Side-chain substitutions in a nanobody against a DUF4258 protein

The target is a DUF4258 domain-containing protein from Chloroflexota, and the sequence used here may be just one domain of it. The site includes its N-terminal strand, an adjoining helical surface, and a second strand bearing acidic side chains. The binder is a nanobody of 116 residues.

Target sequence: MSANLVITDHARQRMARRNVSKQQLSFILEHGEETHCAGARLVHLRRKDIPEPLRRVDKFARLEGVTVVLSSDSPTVMTVWRNRRHGLRRIRDKPRYSC

Starting nanobody: EVQLVESGGGQVETGGSLRLSCQASGSTINFSRMAWFRQRPGKEREFVATINIANGNTTYGSSVKGRFTISRDNAKSTVYLQMNSLKPEDTAVYYCYAYRLLRVSWGQGTQVTVSS

Co-folded model of the target and the binder:
């Protein structure tokens, strides 16, 4: 069975606020590092995850540090946030989970 | 059209091992990620393990970490789930999942039954 990836209304609103298009979401999901913690699947895009030629392209370079949160029980995008960079705790709107 | 076919399920005693396979038919190594989910009797489907097909990065659910290993054979378009130290609570239908370009695919599932 094949279907489109489900993106919640909440996630769509977060993507809009953070200026993340569906193409950019797909890029993060393709290249990002996935981890699982506290009932959530997280896909986080690090600088090294961005193919070298694309690191110079603003459309993709600006996605460094963005995290896509996936549900643990289905392939559903629950929200999008930017992890804290350089020790700053800019919590994006999600409760923090201890890993 | 892409189909995922799981195999390797069956009945095994507590402490035993099984190896599940998931083969993508009509496709090659064009998926970005593949994963295993399971549905235990009376429960919602839950995440088991995932692998990034290009770089091999893996992630496990807490209930299976240390006991299960996901791996890939890209030449065969196949992902495996090695299940060791099986417990009765691992009894479930195990589903293969694949992702690419905002599309998801599910297999029909394979039953694993762990007897006491």

Every structure and every verdict on binding here comes from computation, with nothing measured. Numbering runs sequentially along each chain rather than following an antibody scheme. Substitutions are always in the binder, and each trial is made on, and compared with, the reference, meaning the best design so far.

Trial 1. In what direction, if any, would N52T/I53A move binding to the target? Prediction: upward, and this becomes the reference. Both positions lie in CDR2. N52 only grazes the target's E30 and G32, while I53 and both replacements make no lasting contact. Nearby, the binder's T50 gains a hydrogen bond to target E34, so the smaller side chains may help indirectly.

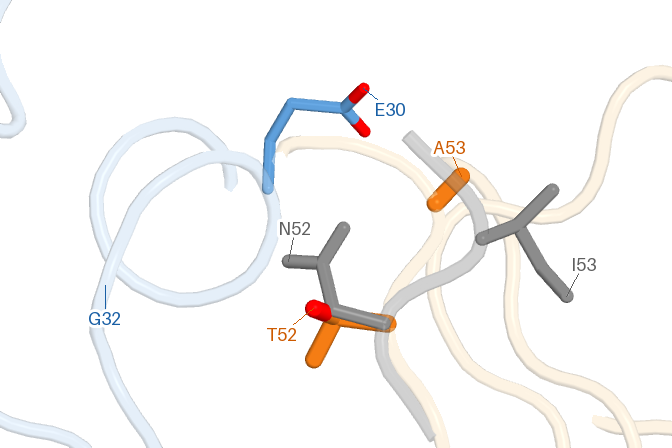
N52T/I53A near target E30 and G32, with old side chains gray, new ones orange and target residues blue. In every panel, a dashed line is a polar contact in that particular model; the text counts only contacts that most of the models share.

Trial 2. In the computational model, does N57S/R103G tighten or loosen the complex? Prediction: it loosens the complex greatly, so the reference stands. In CDR2, N57 rests against target E33 and hydrogen-bonds to the backbone of E34; the shorter serine merely brushes E33. In CDR3, R103 lies against target A3 and hydrogen-bonds to N4, and glycine gives up both. Either loss could be responsible.

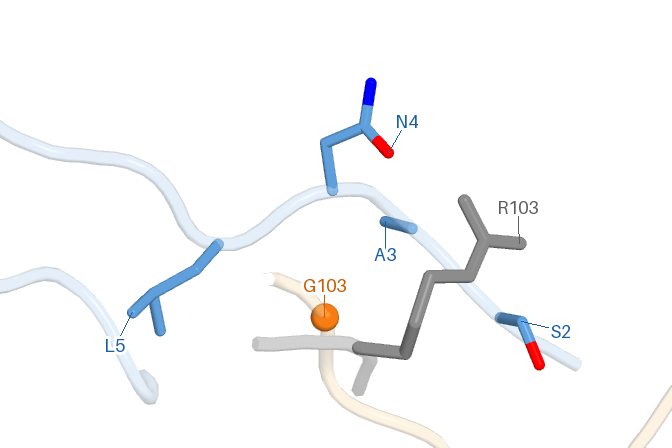
R103G beside target S2, A3, N4 and L5.

Trial 3. What is your verdict on L102T/V104I: a help, a hindrance, or neither? Prediction: a major hindrance. Both CDR3 positions keep their backbone hydrogen bonds to the target's N-terminal segment. However, threonine loses leucine's packing against target K22 and S26, and isoleucine loses valine's packing against A3. Backbone pairing apparently needs well-fitting side chains to support it.

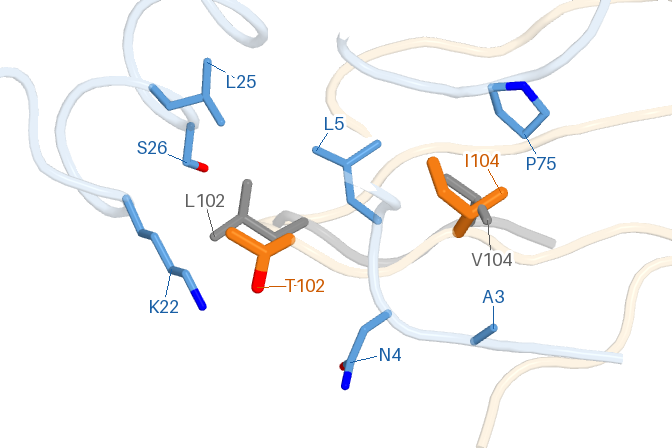
L102T/V104I among target A3, L5, K22, S26 and P75.

Trial 4. Briefly: S32R/T59N and binding? Prediction: the pair impairs it. In CDR1, arginine trades serine's hydrogen bond to target E30 for a salt bridge. In CDR2, asparagine loses threonine's hydrogen bond to the backbone of target E34 and its contact with H36. An attractive charge pair evidently does not guarantee a net gain.

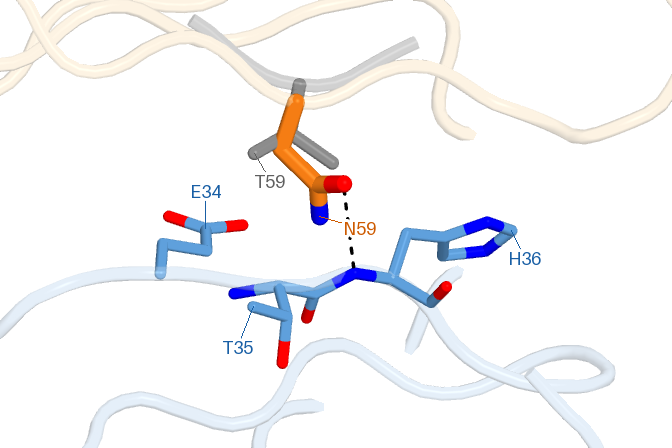
T59N beside target E34, T35 and H36.

Trial 5. Which way, if either, would S32E/Y99R move binding? Prediction: sharply downward, with no reliable placement of the binder. In the reference, S32 hydrogen-bonds to target E30, and Y99 of CDR3 leans on target L29. Glutamate would face another acid, and arginine would put a charge against a hydrophobic residue. Both are plausible causes.

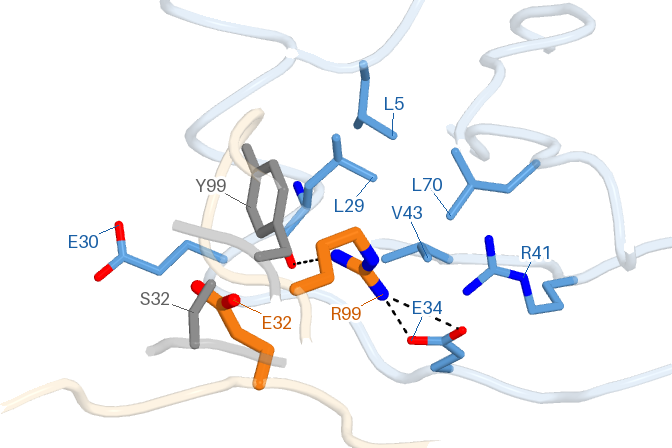
S32E/Y99R with target L29, E30, E34 and R41.

Trial 6. Does R33T/L102A tighten or loosen the modelled complex? Prediction: it loosens it severely, leaving no dependable docking. R33 of CDR1 hydrogen-bonds to the backbone of target L29 and G32, forms a salt bridge with E34 and touches V43. Threonine lacks that reach and charge, while alanine probably cannot cover target K22 and S26 as L102 does.

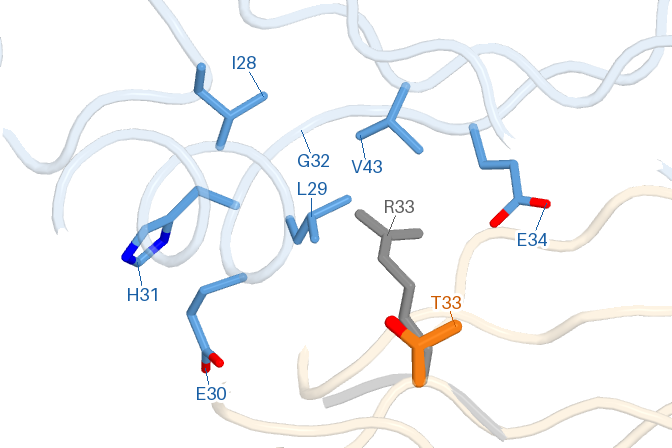
R33T overlaid on the reference pose, near target L29, G32, E34 and V43.

Trial 7. Is R33N/L101I a help, a hindrance, or neither? Prediction: a serious hindrance, and the binding position is again uncertain. Asparagine can donate hydrogen bonds, but it is short and cannot form a salt bridge with target E34. L101 of CDR3 hardly reaches target S26, which makes the lost arginine the likelier cause.

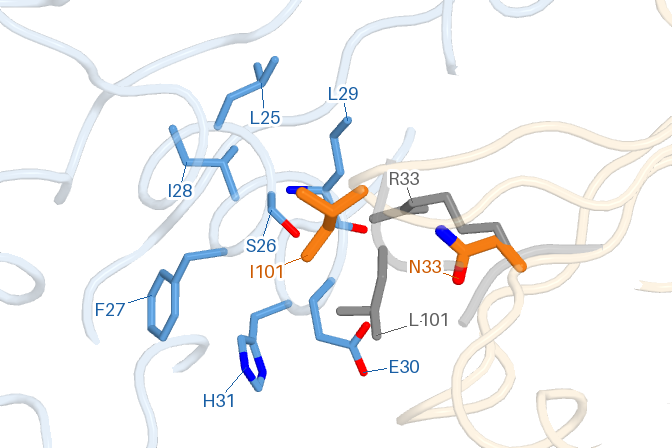
R33N/L101I overlaid on the reference pose, near target S26, L29 and E30.

Trial 8. R33M/S105F and binding? Prediction: badly impaired, with no trustworthy arrangement of the complex. Methionine offers length without arginine's charge or side-chain hydrogen-bond donors. In CDR3, phenylalanine also removes the hydroxyl that bonds to target S2. Length alone seems insufficient at binder position 33, although the second substitution clouds that inference.

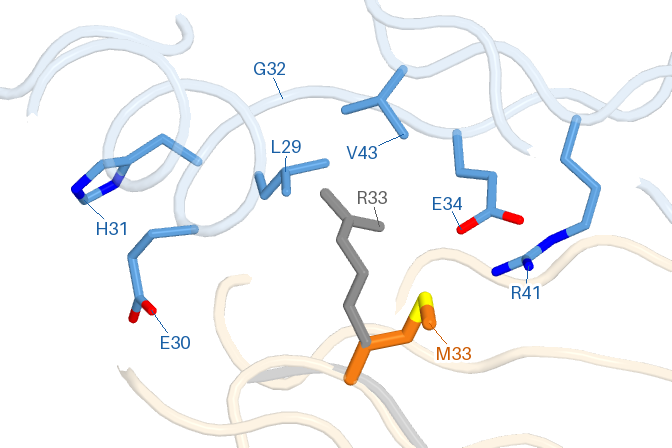
R33M overlaid on the reference pose, near target L29, G32, E34 and V43.

Trial 9. In what direction would T59K/L101S move binding? Prediction: far downward. Lysine gains a salt bridge to target E33 but surrenders threonine's hydrogen bond to the E34 backbone and its packing on T35 and H36. Position 101 stays at the fringe of target S26. As in trial 4, the new charge pair may be poor compensation for threonine's close fit.

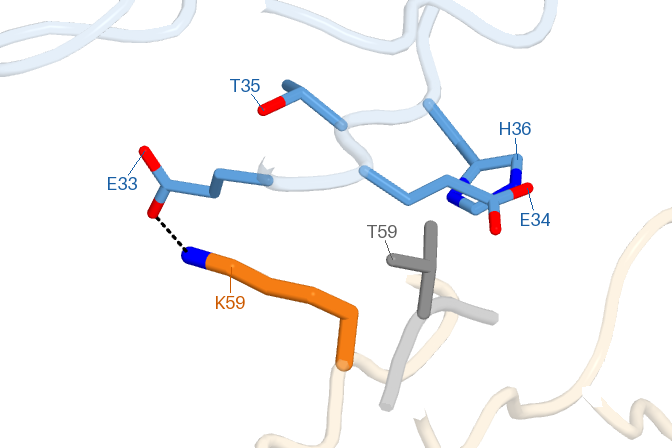
T59K beside target E33, E34, T35 and H36.

Trial 10. In the model, does S32T/L101V tighten or loosen the complex? Prediction: it loosens it considerably. Threonine still touches target E30 but loses serine's hydrogen bond, and valine, like leucine, only skims target S26. The binder's T50 and N57 also lose their hydrogen bonds to target E34, suggesting that these conservative substitutions disturb the fit beyond their own positions.

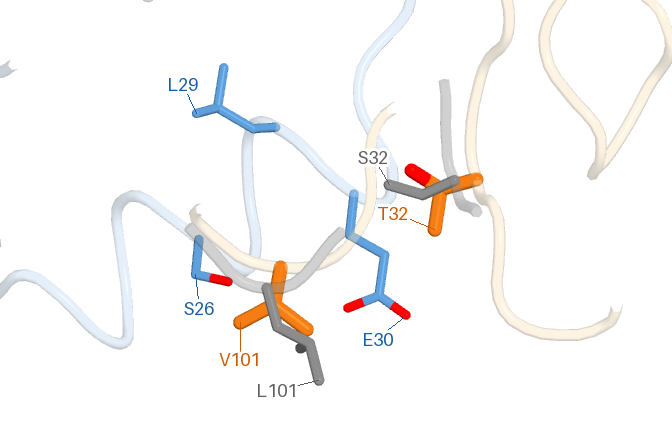
S32T/L101V near target S26, L29 and E30.

Trial 11. And your verdict on N30R/N57S? Prediction: a substantial hindrance. Position 30 in CDR1 has no stable target contact with either side chain. Serine at 57 loses asparagine's contacts with target E33 and E34, and the binder's S32 lets go of target E30. N57S also appears in trial 2, which casts suspicion on it without isolating it.

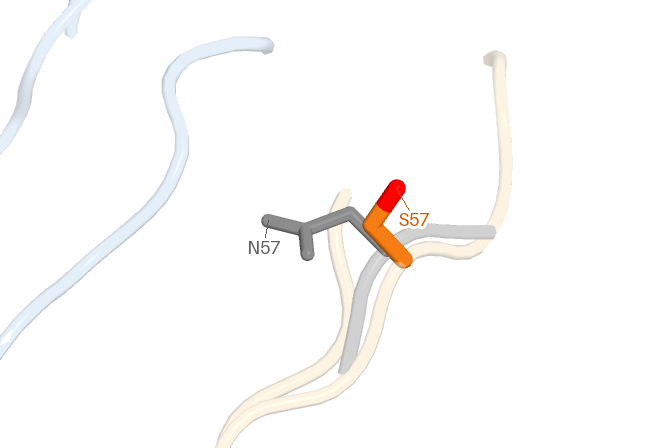
N57S, with the old binder overlaid on the new pose and no target residue near enough to draw.

Trial 12. Briefly: Y97K/S105I and binding? Prediction: the pair improves it and is carried into the new reference. Both positions are in CDR3. Tyrosine's packing on target P75 gives way to a lysine salt bridge with E34, despite the positive R41 nearby. Isoleucine packs against target S2, where serine makes a hydrogen bond. The binder shifts: its S32 hydrogen-bonds to target H31 instead of E30, and its R33 gives up the E34 salt bridge and bonds to the H31 backbone. Lysine may be freeing that arginine for other partners, though neither substitution is tested alone.

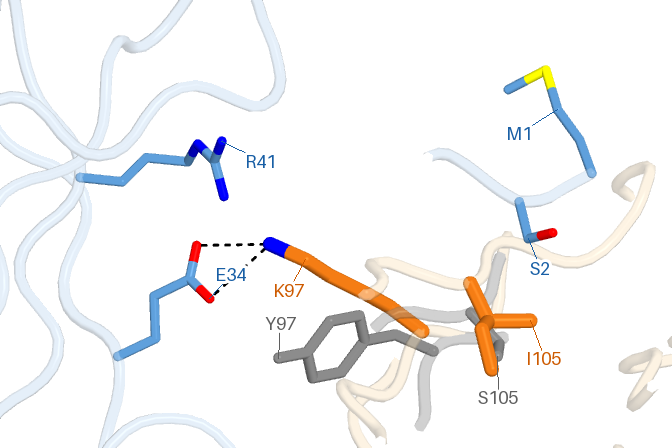
Y97K/S105I with target M1, S2, E34 and R41, the old binder overlaid on the new pose.

Trial 13. Which way, if either, would S32P/M34T move binding? Prediction: upward, making this the reference. Proline keeps serine's packing against target E30 and H31 but drops the hydrogen bond to H31. Binder position 34 has no persistent target contact before or after. The contacts do not explain the gain; proline may hold CDR1 in a useful shape.

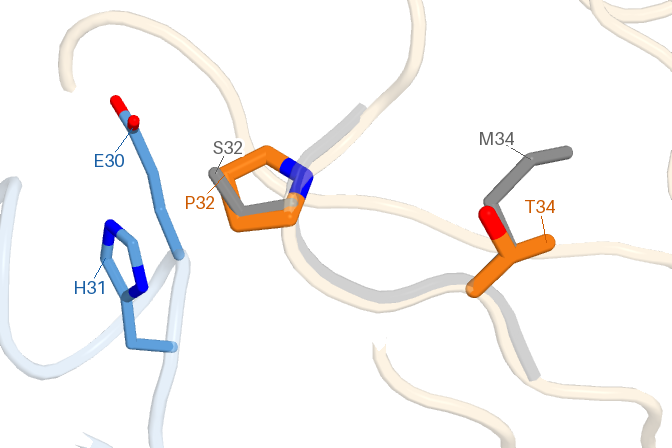
S32P/M34T near target E30 and H31.

Trial 14. Does R33K/T50S tighten or loosen the computed complex? Prediction: it loosens it. In the shifted pose, R33 hydrogen-bonds to the backbone of target H31 and G32, lies along G32 and E33, and forms a salt bridge with D49. Of these, lysine keeps only the bond to G32. Binder position 50 loses just a faint touch on target E33, so arginine's broad guanidinium group probably matters beyond its charge.

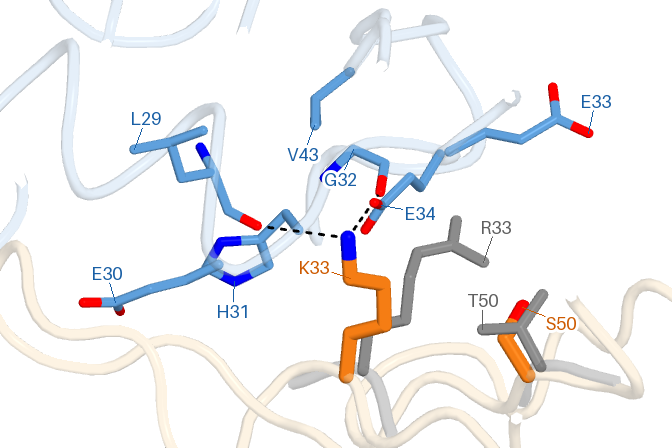
R33K/T50S near target E30, H31, G32 and E33.

Trial 15. Would you call R33N/R100Y a help, a hindrance, or neither? Prediction: a hindrance. Asparagine preserves hydrogen bonds to the backbone of target H31 and G32, but loses the D49 salt bridge and the main-chain bond to E30. Position 100 in CDR3 scarcely meets target E30 either way. The likely lesson is that arginine supplies reach and charge along with hydrogen bonding.

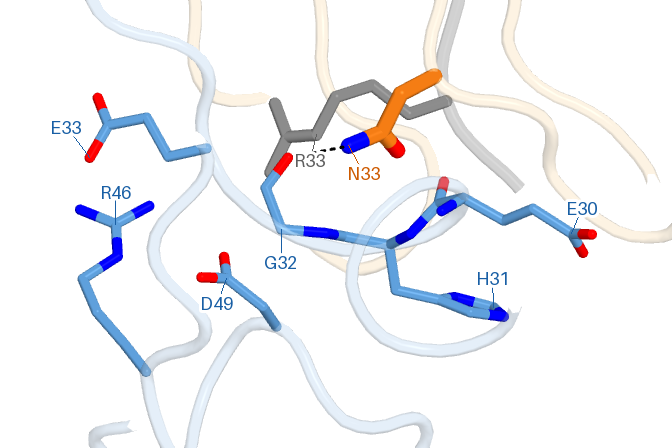
R33N among target E30, H31, G32, E33, R46 and D49.

Trial 16. In short: P32I/A54L and binding? Prediction: heavily impaired. In the reference, P32 sits against target E30 and H31, and A54 of CDR2 against target P51. With the larger side chains the binder moves, leaving them only glancing contacts with target N4 and P75, respectively. The added bulk may not fit the previous arrangement.

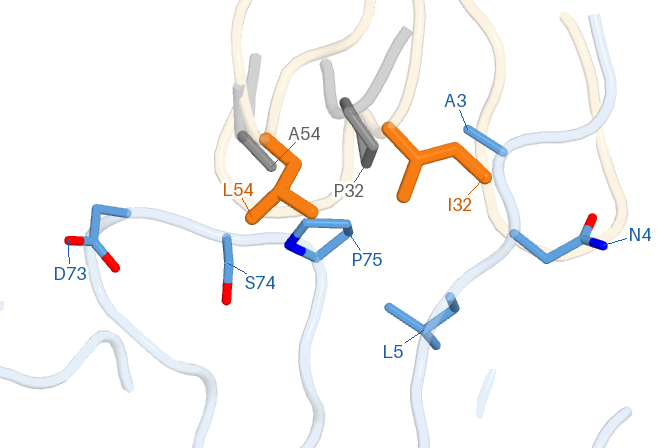
P32I/A54L with target N4 and P75, the old binder overlaid on the new pose.

Trial 17. In what direction would Y99R/R103V move binding? Prediction: steeply downward, with no credible docked position. Y99 now nestles among target L5, L29, E30 and L70 and hydrogen-bonds to E34; arginine probably suits those leucines poorly. Valine cannot reproduce R103's side-chain hydrogen bonding, which involves target S2 and N4. Either substitution could account for the result.

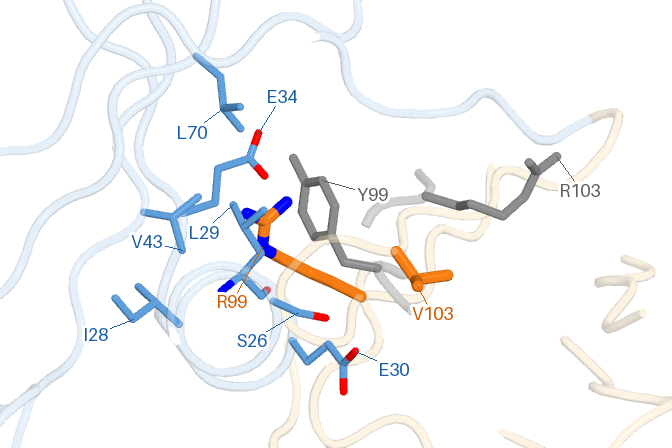
Y99R/R103V overlaid on the reference pose, near target L29, E30, E34 and L70.

The best design overall is that of trial 13, carrying S32P/M34T/N52T/I53A/Y97K/S105I. It is predicted to bind far better than the starting nanobody, and its interface is modelled with confidence.

Final nanobody: EVQLVESGGGQVETGGSLRLSCQASGSTINFPRTAWFRQRPGKEREFVATITAANGNTTYGSSVKGRFTISRDNAKSTVYLQMNSLKPEDTAVYYCKAYRLLRVIWGQGTQVTVSS

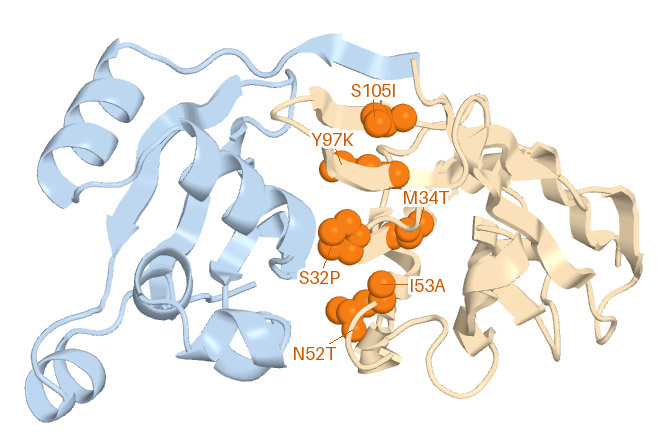
The whole final complex, target pale blue and binder pale orange, with side chains that differ from the start as orange spheres.

What does this target want from a binder? The predictions favor backbone pairing between the binder's L102, V104 and W106 and the target's L5, A3 and M1. Around that pairing, they favor leucine at 102 against the target helix, a compact hydrophobic side chain at 104, a long hydrogen-bond donor at 103, and isoleucine at 105 against target S2. Tyrosine at 99 suits the target's leucine patch while offering a hydroxyl to E34.

On the acidic side, the predictions favor arginine at binder position 33 for the target's H31 and G32 backbone and D49, lysine at 97 for target E34, and threonine at 59 for target E33. Compact residues, proline at 32 and alanine at 54, sit against target H31 and P51, respectively.

Because substitutions come in pairs, these individual preferences remain inferences. The predictions argue against replacing R33, putting arginine at 99, shrinking L102, R103 or N57, adding bulk at 32 and 54, or trading a close-fitting contact for a salt bridge on charge alone.